The binder covers a largely helical surface of the Cx9C motif-containing protein 4, mitochondrial, from Agaricomycetes incertae sedis, where nonpolar side chains mingle with polar ones and with adjoining loops. It is a nanobody (VHH) of 114 residues, numbered sequentially along the chain rather than by an antibody scheme. All structures here are computed, and every statement about binding rests on a prediction, not a measurement.

Target sequence: MSQGTPKPSEPPCQAEACALQACLNKNTYSPDKCDQHLRKLYKCCQSMYDSTDGKGESTACPMQSVVLRWLKTHGESP

Starting binder: DVQLQESGGGLVQAGGSLRLSCAASGSILDLVFIGWWRQAPGKEREFVARILFFGSEVLADSVKGRFTISIDSAENTLALQMNRLKPEDTAVYYCFAYRSGEYWGQGTQVTVSS

The two are predicted to dock like this:
């Protein structure tokens, strides 16, 4: 479960958010090169929302509607 | 769609300060990031600063220590506090957001006189 007993220093999907941040830091002028990292983050957020019936929250995740819109517009990737 | 509107530009003497604001449609915390770019006459648009929705900030080396970026989530606005301004900071400053692509404001002129 993403709500385990460890210190609450890691919200759900934080690892994916950190990967996105690192990519964006390296690609300041070309954020589109980081879209695969954004997709991975948003897929993680979608799974969190699905497993909590849309009621879960994470500082690493935007609102569910934003995640769904982005994934629909950019399609699923394998 | 994200609509962005800048304000706060103007004329200021070197060494002075200005605070730019950017109002966004929809919650800023639902963007991947929001920030500032600038374009001086005859130059390419250059990155100034950004903040990711989970709070991480990045500033260009040329403005570190002089500019501060922040979000006021209650007002749903992005701010850029510009201190110790130099003539080289003269440019049109654009609010920029990224989510399902790039979204730009119309820009606000900042002029720093020597």
């Amino acid at each position: 479960m993403s709500q385990g007993t460890p210190k609450p220093s890691e919200p759900p999907c934080q690892a994916e958010a950190c990967a996105l941040q690192a990519c964006l830091n390296k690609n300041t002028y070309s954020p589109d090169k980081c879209d695969q990292h954004l997709r991975k983050l948003y897929k993680c957020c979608q799974s969190m929302y699905d497993s909590t019936d849309g009621k879960g929250e994470s500082t690493a995740c935007p609102m569910q509607s934003v995640v769904l819109r982005w994934l629909k517009t950019h399609g699923e990737s394998p | 769609d994200v609509q962005l509107q800048e304000s706060g530009g103007g004329l200021v003497q070197a060494g002075g300060s200005l605070r730019l604001s950017c109002a966004a449609s929809g919650s800023i915390l639902d963007l991947v990031f929001i920030g500032w770019w600038r374009q001086a006459p005859g130059k390419e648009r250059e990155f100034v600063a950004r903040i990711l929705f989970f709070g991480s900030e990045v500033l260009a080396d040329s403005v570190k220590g002089r500019f501060t970026i922040s979000i006021d989530s209650a007002e749903n606005t992005l701010a850029l506090q510009m201190n110790r301004l130099k003539p080289e900071d003269t440019a049109v400053y654009y609010c920029f957001a990224y989510r399902s692509g790039e979204y730009w404001g119309q820009g606000t002129q900042v002029t720093v006189s020597s």

In the starting model, the binder's CDR1 lies against target Leu24, Pro31, Leu38 and Val66. CDR2 meets the helix running from Ala17 to Asn25 and the loop from Ala60 to Pro62, while CDR3 reaches Pro31, Asp35 and Trp70. Framework residues Trp37 and Phe47 rest against the target loop containing Thr28 and Tyr29. Each design edits the incumbent, the best binder so far, and is compared with it.

Once the edit of phenylalanine 33 to leucine is introduced in CDR1, the predicted interaction with the target weakens. Phe33 packs against target Leu24 and Pro31, and the leucine variant cannot be placed with confidence. Leucine keeps the hydrophobic character, so the loss may reflect a need for the ring's size or flat face. The starting binder remains the incumbent.

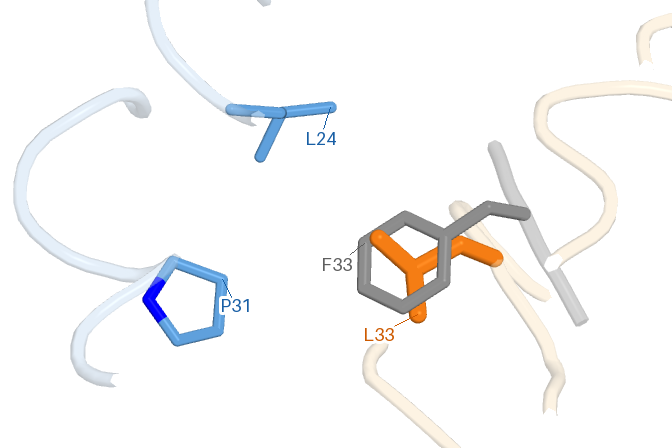
Phenylalanine 33 to leucine beside target Leu24 and Pro31, with the old side chain gray, the new one orange and target residues blue. The close-ups each come from a single predicted structure, whose polar contacts are dashed; the description keeps to bonds found in a majority of the models.

On the matter of phenylalanine 53 to lysine in CDR2, together with arginine 99 to lysine in CDR3, predicted binding suffers. Phe53 nestles among target Leu41, Ala60, Cys61 and Pro62. Arg99 hydrogen bonds through its backbone to target Trp70 and lies near the like-charged Arg69. The variant has no reliable pose. A charge in the nonpolar site of Phe53 is a plausible cause, but the edits are not separated, and both are dropped.

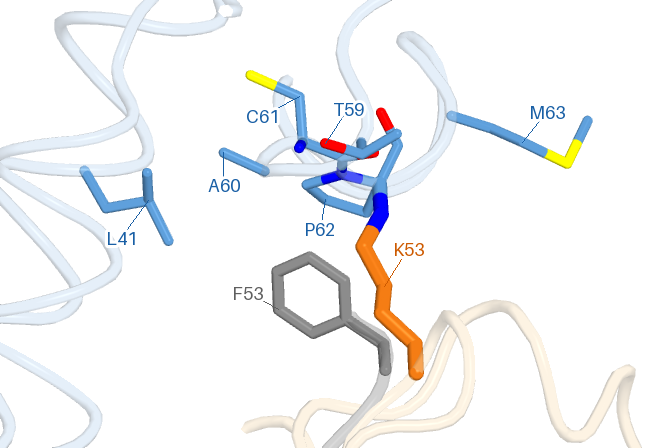
Phenylalanine 53 to lysine, with target Leu41 and the stretch from Thr59 to Met63.

Against the incumbent, phenylalanine 33 to arginine likely loses on binding. The ring's contacts with target Leu24 and Pro31 again give way to an uncertain pose. Since neither a smaller hydrophobic residue nor a long charged one substitutes, shape probably matters here along with nonpolar character. Phe33 stays.

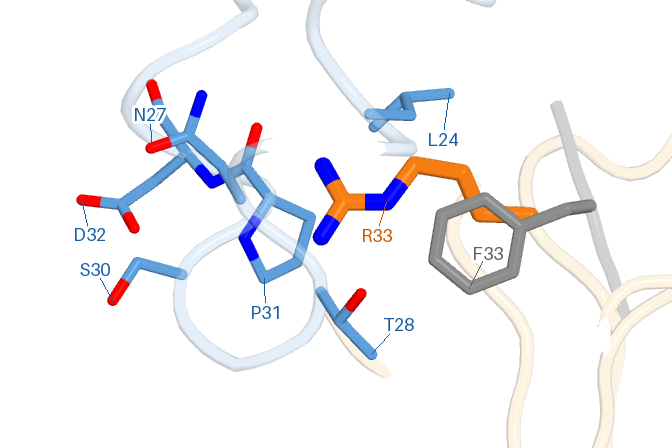
Phenylalanine 33 to arginine, laid onto the earlier design's pose, with target Leu24, Thr28, Pro31 and Asp32.

Phenylalanine 54 to leucine and glycine 55 to phenylalanine, when placed in the incumbent's CDR2, leave predicted binding about where it was. Phe54 touches target Ala17 and Gln21, whereas Leu54 finds no consistent partner. The new Phe55 reaches Ala17, which the glycine does not, and binder Phe53 loses target Leu41. One ring appears to stand in for another without net benefit, and the pair is not kept.

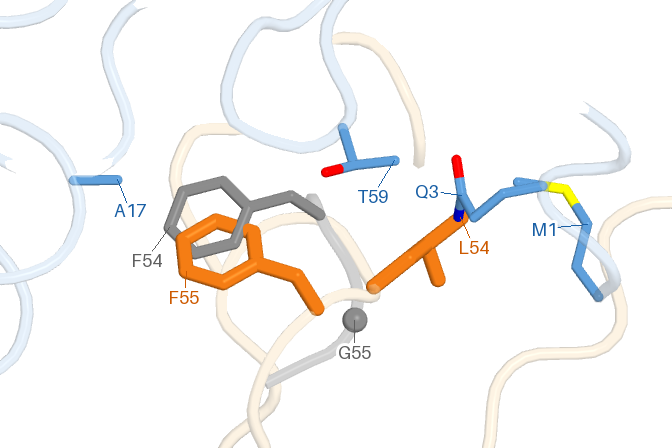
Phenylalanine 54 to leucine and glycine 55 to phenylalanine, with the old binder laid onto the new pose, near target Met1, Gln3, Ala17 and Thr59.

Here serine 56 to leucine, in CDR2, is examined. Predicted binding is essentially unaffected. The serine's hydrogen bond to target Gln21 is replaced by glancing contact with Ala17 and Gln21. Binder Asp30 and Leu52 lose target Val66 and Leu24, respectively, but binder Glu102 gains target Pro31, and binder Arg99 moves away from target Arg69. These shifts may offset one another, and the incumbent stands.

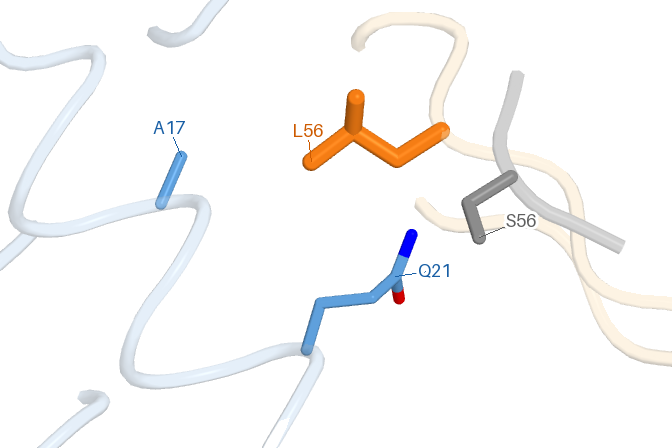
Serine 56 to leucine, with target Ala17 and Gln21.

A change is made to the binder's CDR1: leucine 29 to histidine. The predicted outcome for binding is an improvement. Leu29 only grazes target Pro62, and His29 only grazes Val66, so direct contacts do not explain the gain. An effect on the shape of the loop is possible. The His29 variant becomes the incumbent.

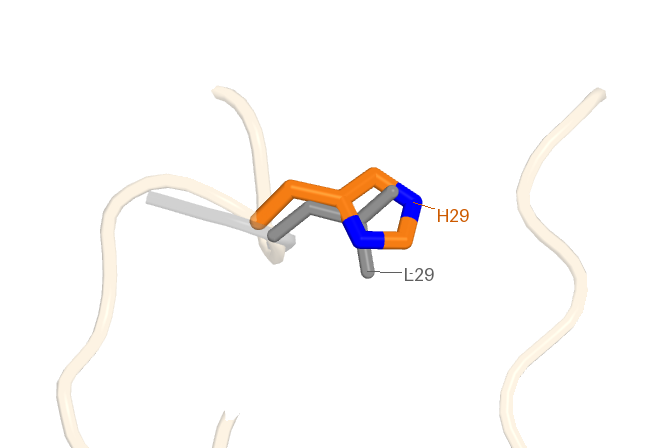
Leucine 29 to histidine, with the old binder laid onto the new pose and no target residue near enough to be drawn.

Once glycine 55 to phenylalanine is introduced by itself, the modelled interaction weakens. Phe55 gains a contact with target Ala17, but binder Phe53 loses its packing against target Tyr42 and Cys61. A third consecutive phenylalanine may crowd this version of CDR2, costing more than it adds. The edit is set aside.

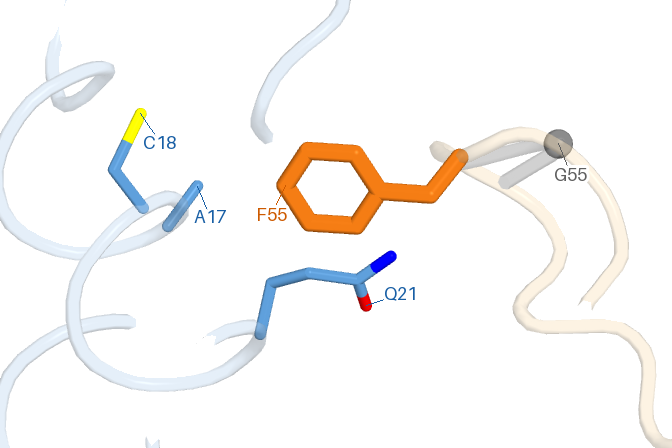
Glycine 55 to phenylalanine, with target Ala17, Cys18 and Gln21.

On the matter of phenylalanine 54 to leucine alone, predicted binding suffers severely. The incumbent's Phe54 rests on target Ala17, and the variant has no trustworthy pose. Unlike the earlier pairing with Phe55, this design supplies no replacement ring, which may leave the loop poorly anchored. The incumbent is unchanged.

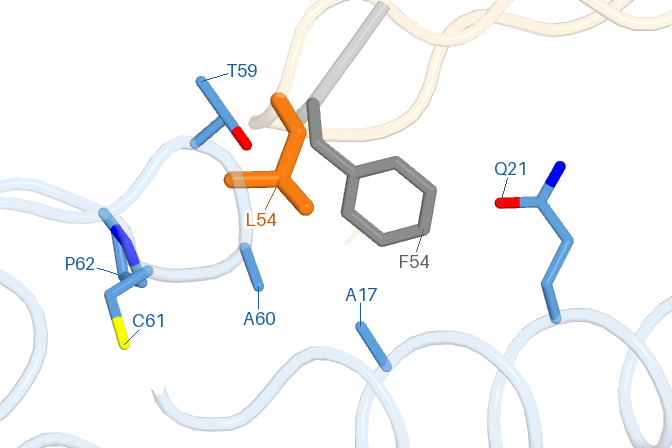
Phenylalanine 54 to leucine, with target Ala17, Gln21 and the loop from Thr59 to Pro62.

Against the incumbent, leucine 52 to glutamate in CDR2 likely loses on binding by a wide margin. Leu52 lies against target Gln21 and Leu24, and the glutamate variant cannot be confidently positioned. A carboxylate here would probably have to shed water beside a nonpolar side chain, with no positive partner to compensate. Leu52 is retained.

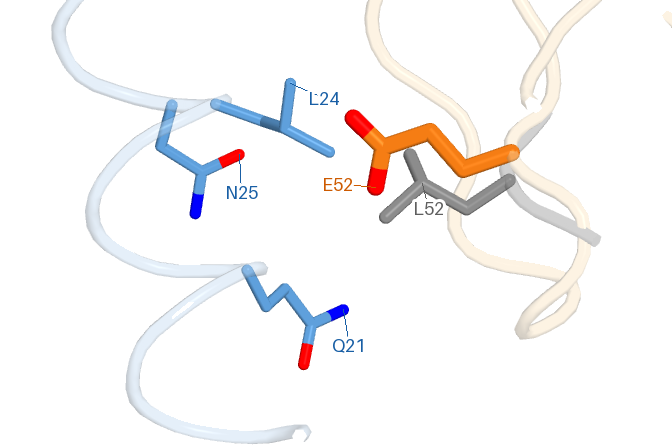
Leucine 52 to glutamate, with target Gln21, Leu24 and Asn25.

Serine 56 to asparagine in CDR2 and phenylalanine 96 to valine in CDR3, when placed in the incumbent, leave expected binding much the same. Asn56 lies against target Gln21 without the serine's hydrogen bond, neither residue at 96 engages the target steadily, and binder Glu102 picks up target Pro31. As with leucine at 56, that hydrogen bond seems dispensable. Neither edit is carried forward.

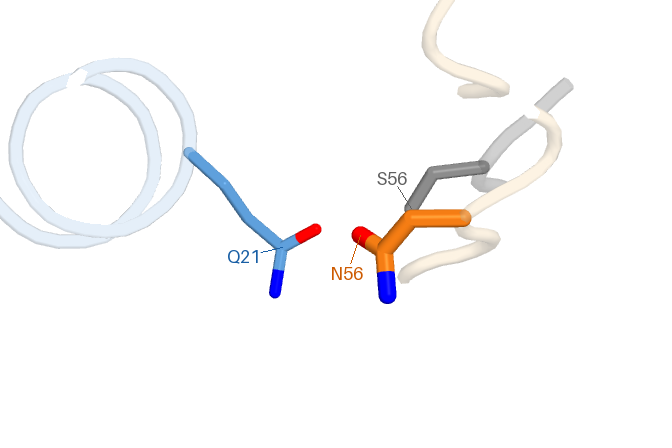
Serine 56 to asparagine, with target Gln21.

Here phenylalanine 54 to leucine is examined together with valine 58 to glutamine, both in CDR2. Predicted binding is greatly enhanced. Val58 merely brushes target Asn25, whereas the longer, polar Gln58 hydrogen bonds to it. Leu54 contacts target Gln21 and Ala60 as well as Ala17, the partner of Phe54. In CDR1, Asp30 gains target Pro62 and a hydrogen bond to the Met63 backbone, and Val32 gains target Leu24. Binder Arg50 gives up its bond to Asn25 and its packing on Leu24, and binder Phe53 loses target Tyr42.

Because Leu54 alone fares so poorly in the same incumbent, Gln58 makes the difference, perhaps by holding CDR2 where the leucine fits. Gln58 is not tested without Leu54, however. Both edits enter the incumbent.

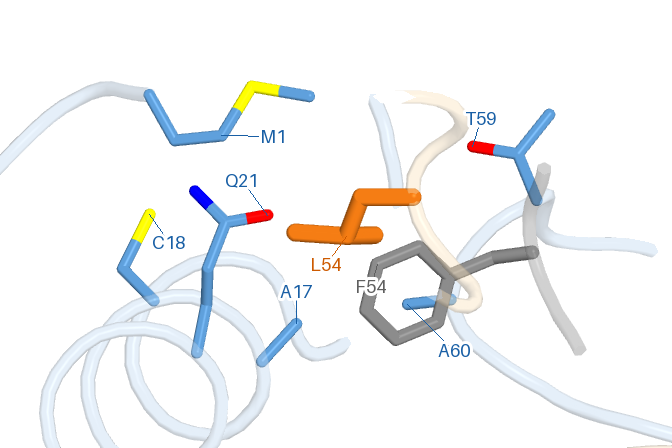
Phenylalanine 54 to leucine, with target Ala17, Gln21, Thr59 and Ala60.

A change is made to the binder's CDR3: arginine 99 to aspartate. The predicted outcome for binding is an improvement. The backbone hydrogen bond to target Trp70 survives, while the positive charge near target Arg69 disappears. Asp99 forms no salt bridge, so relief of repulsion is the likelier explanation. Binder Tyr98 and Ser100 gain hydrogen bonds to the target's Asp32 backbone and to Asp35, respectively, although binder Asp30 loses target Pro62 and Met63. Asp99 joins the incumbent.

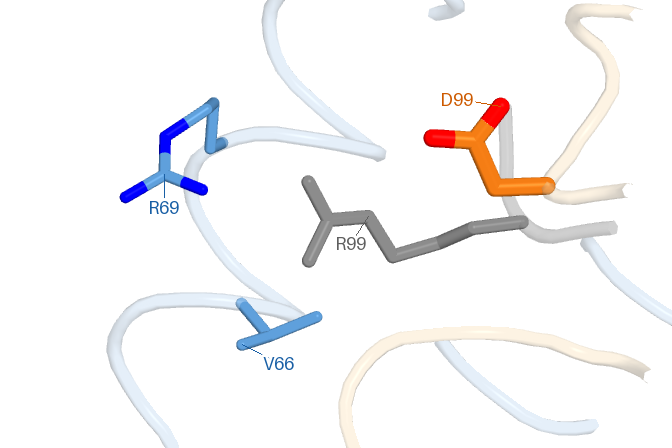
Arginine 99 to aspartate, with target Val66 and Arg69.

Once aspartate 30 to proline and phenylalanine 33 to tyrosine are introduced in CDR1, the predicted interaction weakens sharply. In the incumbent, Asp30 touches target Val66, and Phe33 touches Leu24 and Pro31. The variant yields no dependable pose. Proline may distort the loop, or the tyrosine hydroxyl may fit poorly in a nonpolar site, but neither can be singled out. Both edits are discarded.

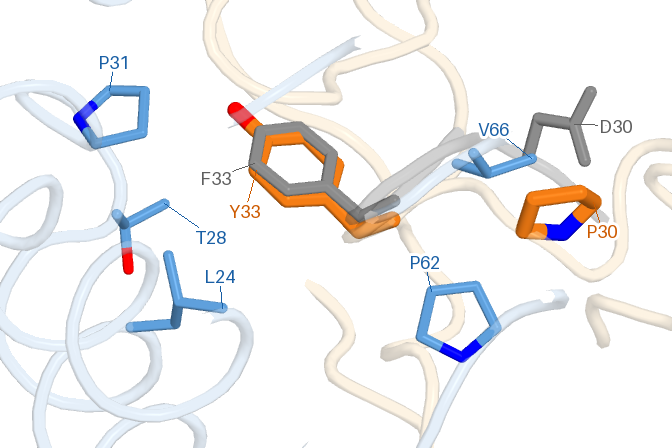
Phenylalanine 33 to tyrosine and aspartate 30 to proline, with target Leu24, Pro31, Pro62 and Val66.

On the matter of glycine 55 to phenylalanine with glutamate 57 to aspartate, both in CDR2, predicted binding improves. Where the glycine has no lasting contact, Phe55 spreads across target Ala17, Leu20 and Gln21, taking over the first two from binder Phe53. Binder Leu54 gains target Cys61 and Pro62, while binder Phe33 loses target Leu24. Neither residue at 57 makes steady contact.

Leu54 and Gln58 may now let the loop accommodate a ring that is unfavorable beside Phe54, though an indirect contribution from Asp57 cannot be excluded. Both edits pass into the incumbent.

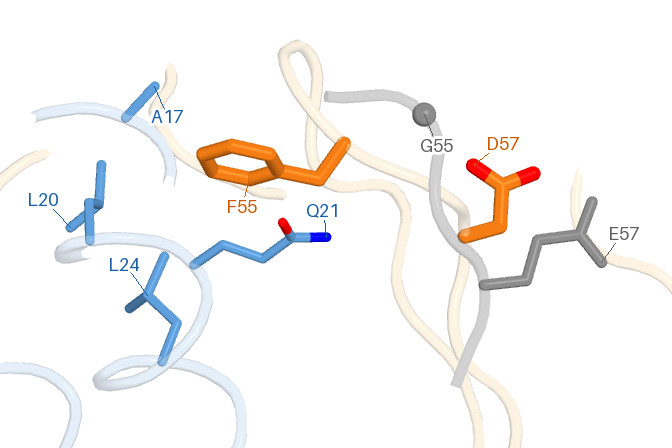
Glycine 55 to phenylalanine and glutamate 57 to aspartate, with target Ala17, Leu20, Gln21 and Leu24.

Against the incumbent, phenylalanine 55 to tyrosine likely loses heavily on binding. Tyr55 keeps none of the phenylalanine's steady contacts with target Ala17, Leu20 and Gln21, and binder Leu54 leaves target Cys61 and Pro62. Binder Leu52 gains target Gln21, binder Phe53 gains target Leu20 and Leu41, and binder Glu102 moves away from the like-charged target Asp32, but these changes do not compensate. The site probably lacks room or a polar partner for the hydroxyl. Phe55 stays.

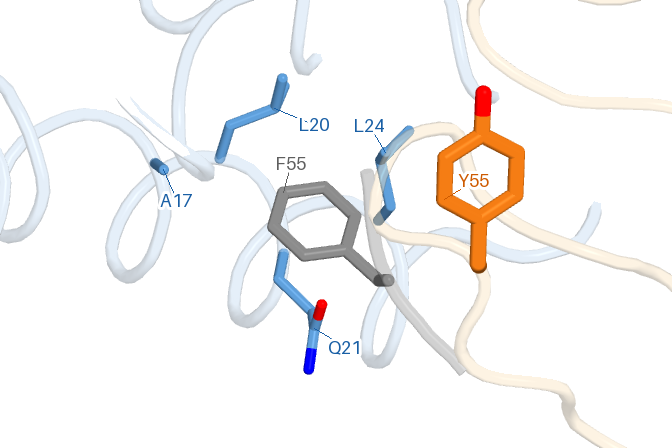
Phenylalanine 55 to tyrosine, with target Ala17, Leu20, Gln21 and Leu24.

Aspartate 99 to leucine and serine 100 to asparagine, when placed in the incumbent's CDR3, shift predicted binding unfavorably. Leu99 preserves the backbone bond to target Trp70 and adds packing against it. Ser100 hydrogen bonds to target Asp35 and Trp70 and lies against Trp70 and His74, whereas Asn100 keeps only the His74 contact. The lost hydrogen bonds may outweigh the added packing, although the edits are not tested separately. Neither is adopted.

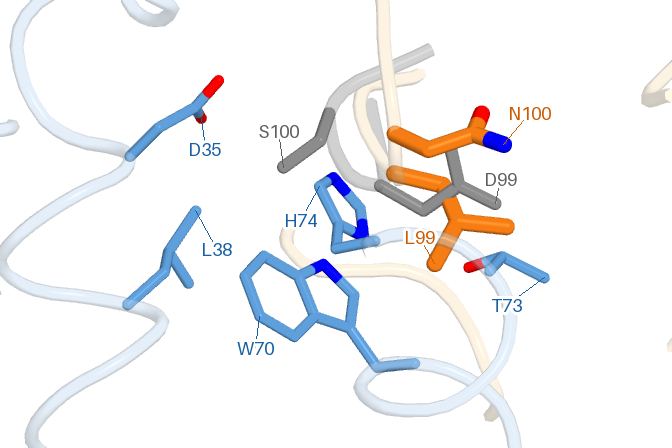
Serine 100 to asparagine and aspartate 99 to leucine, with target Asp35, Leu38, Trp70 and His74.

The best design overall therefore carries His29, Leu54, Phe55, Asp57, Gln58 and Asp99. Its interface is modelled with confidence, and it is predicted to bind far better than the starting binder.

Final binder: DVQLQESGGGLVQAGGSLRLSCAASGSIHDLVFIGWWRQAPGKEREFVARILFLFSDQLADSVKGRFTISIDSAENTLALQMNRLKPEDTAVYYCFAYDSGEYWGQGTQVTVSS

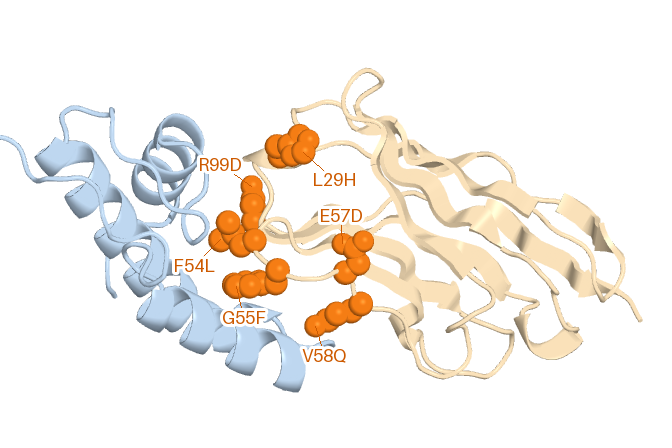
The whole final complex, with the target pale blue, the binder pale orange and the side chains that differ from the start shown as orange spheres.

For this target, the predictions favor nonpolar packing bordered by well-placed hydrogen bonds. In CDR2, they favor phenylalanine at 55 against target Ala17, Leu20 and Gln21, leucine at 54 against the loop from Ala60 to Pro62, and glutamine at 58 bonded to Asn25. These are best treated as a set, accompanied by Asp57, since Leu54 and Phe55 each lower predicted binding when introduced alone. Binder Arg50 adds a hydrogen bond to the target's Leu24 backbone, while position 56 appears tolerant.

In CDR1, the predictions favor phenylalanine at 33 against target Pro31 and, for reasons the contacts leave open, histidine at 29. The final model also pairs binder Asp30 with target Arg69 in a salt bridge, sets Val32 against target Leu38, and keeps framework Trp37 and Phe47 on target Tyr29. In CDR3, the favored arrangement has Tyr98 against target Pro31 and bonded to Asp35 and the Asp32 backbone, aspartate rather than arginine at 99, and a small hydroxyl side chain at 100 bonded to target Asp35 and Trp70. The predictions argue against replacing Phe33, burying a charge at 52 or possibly 53, adding a hydroxyl to the ring at 55, and placing a positive charge beside target Arg69.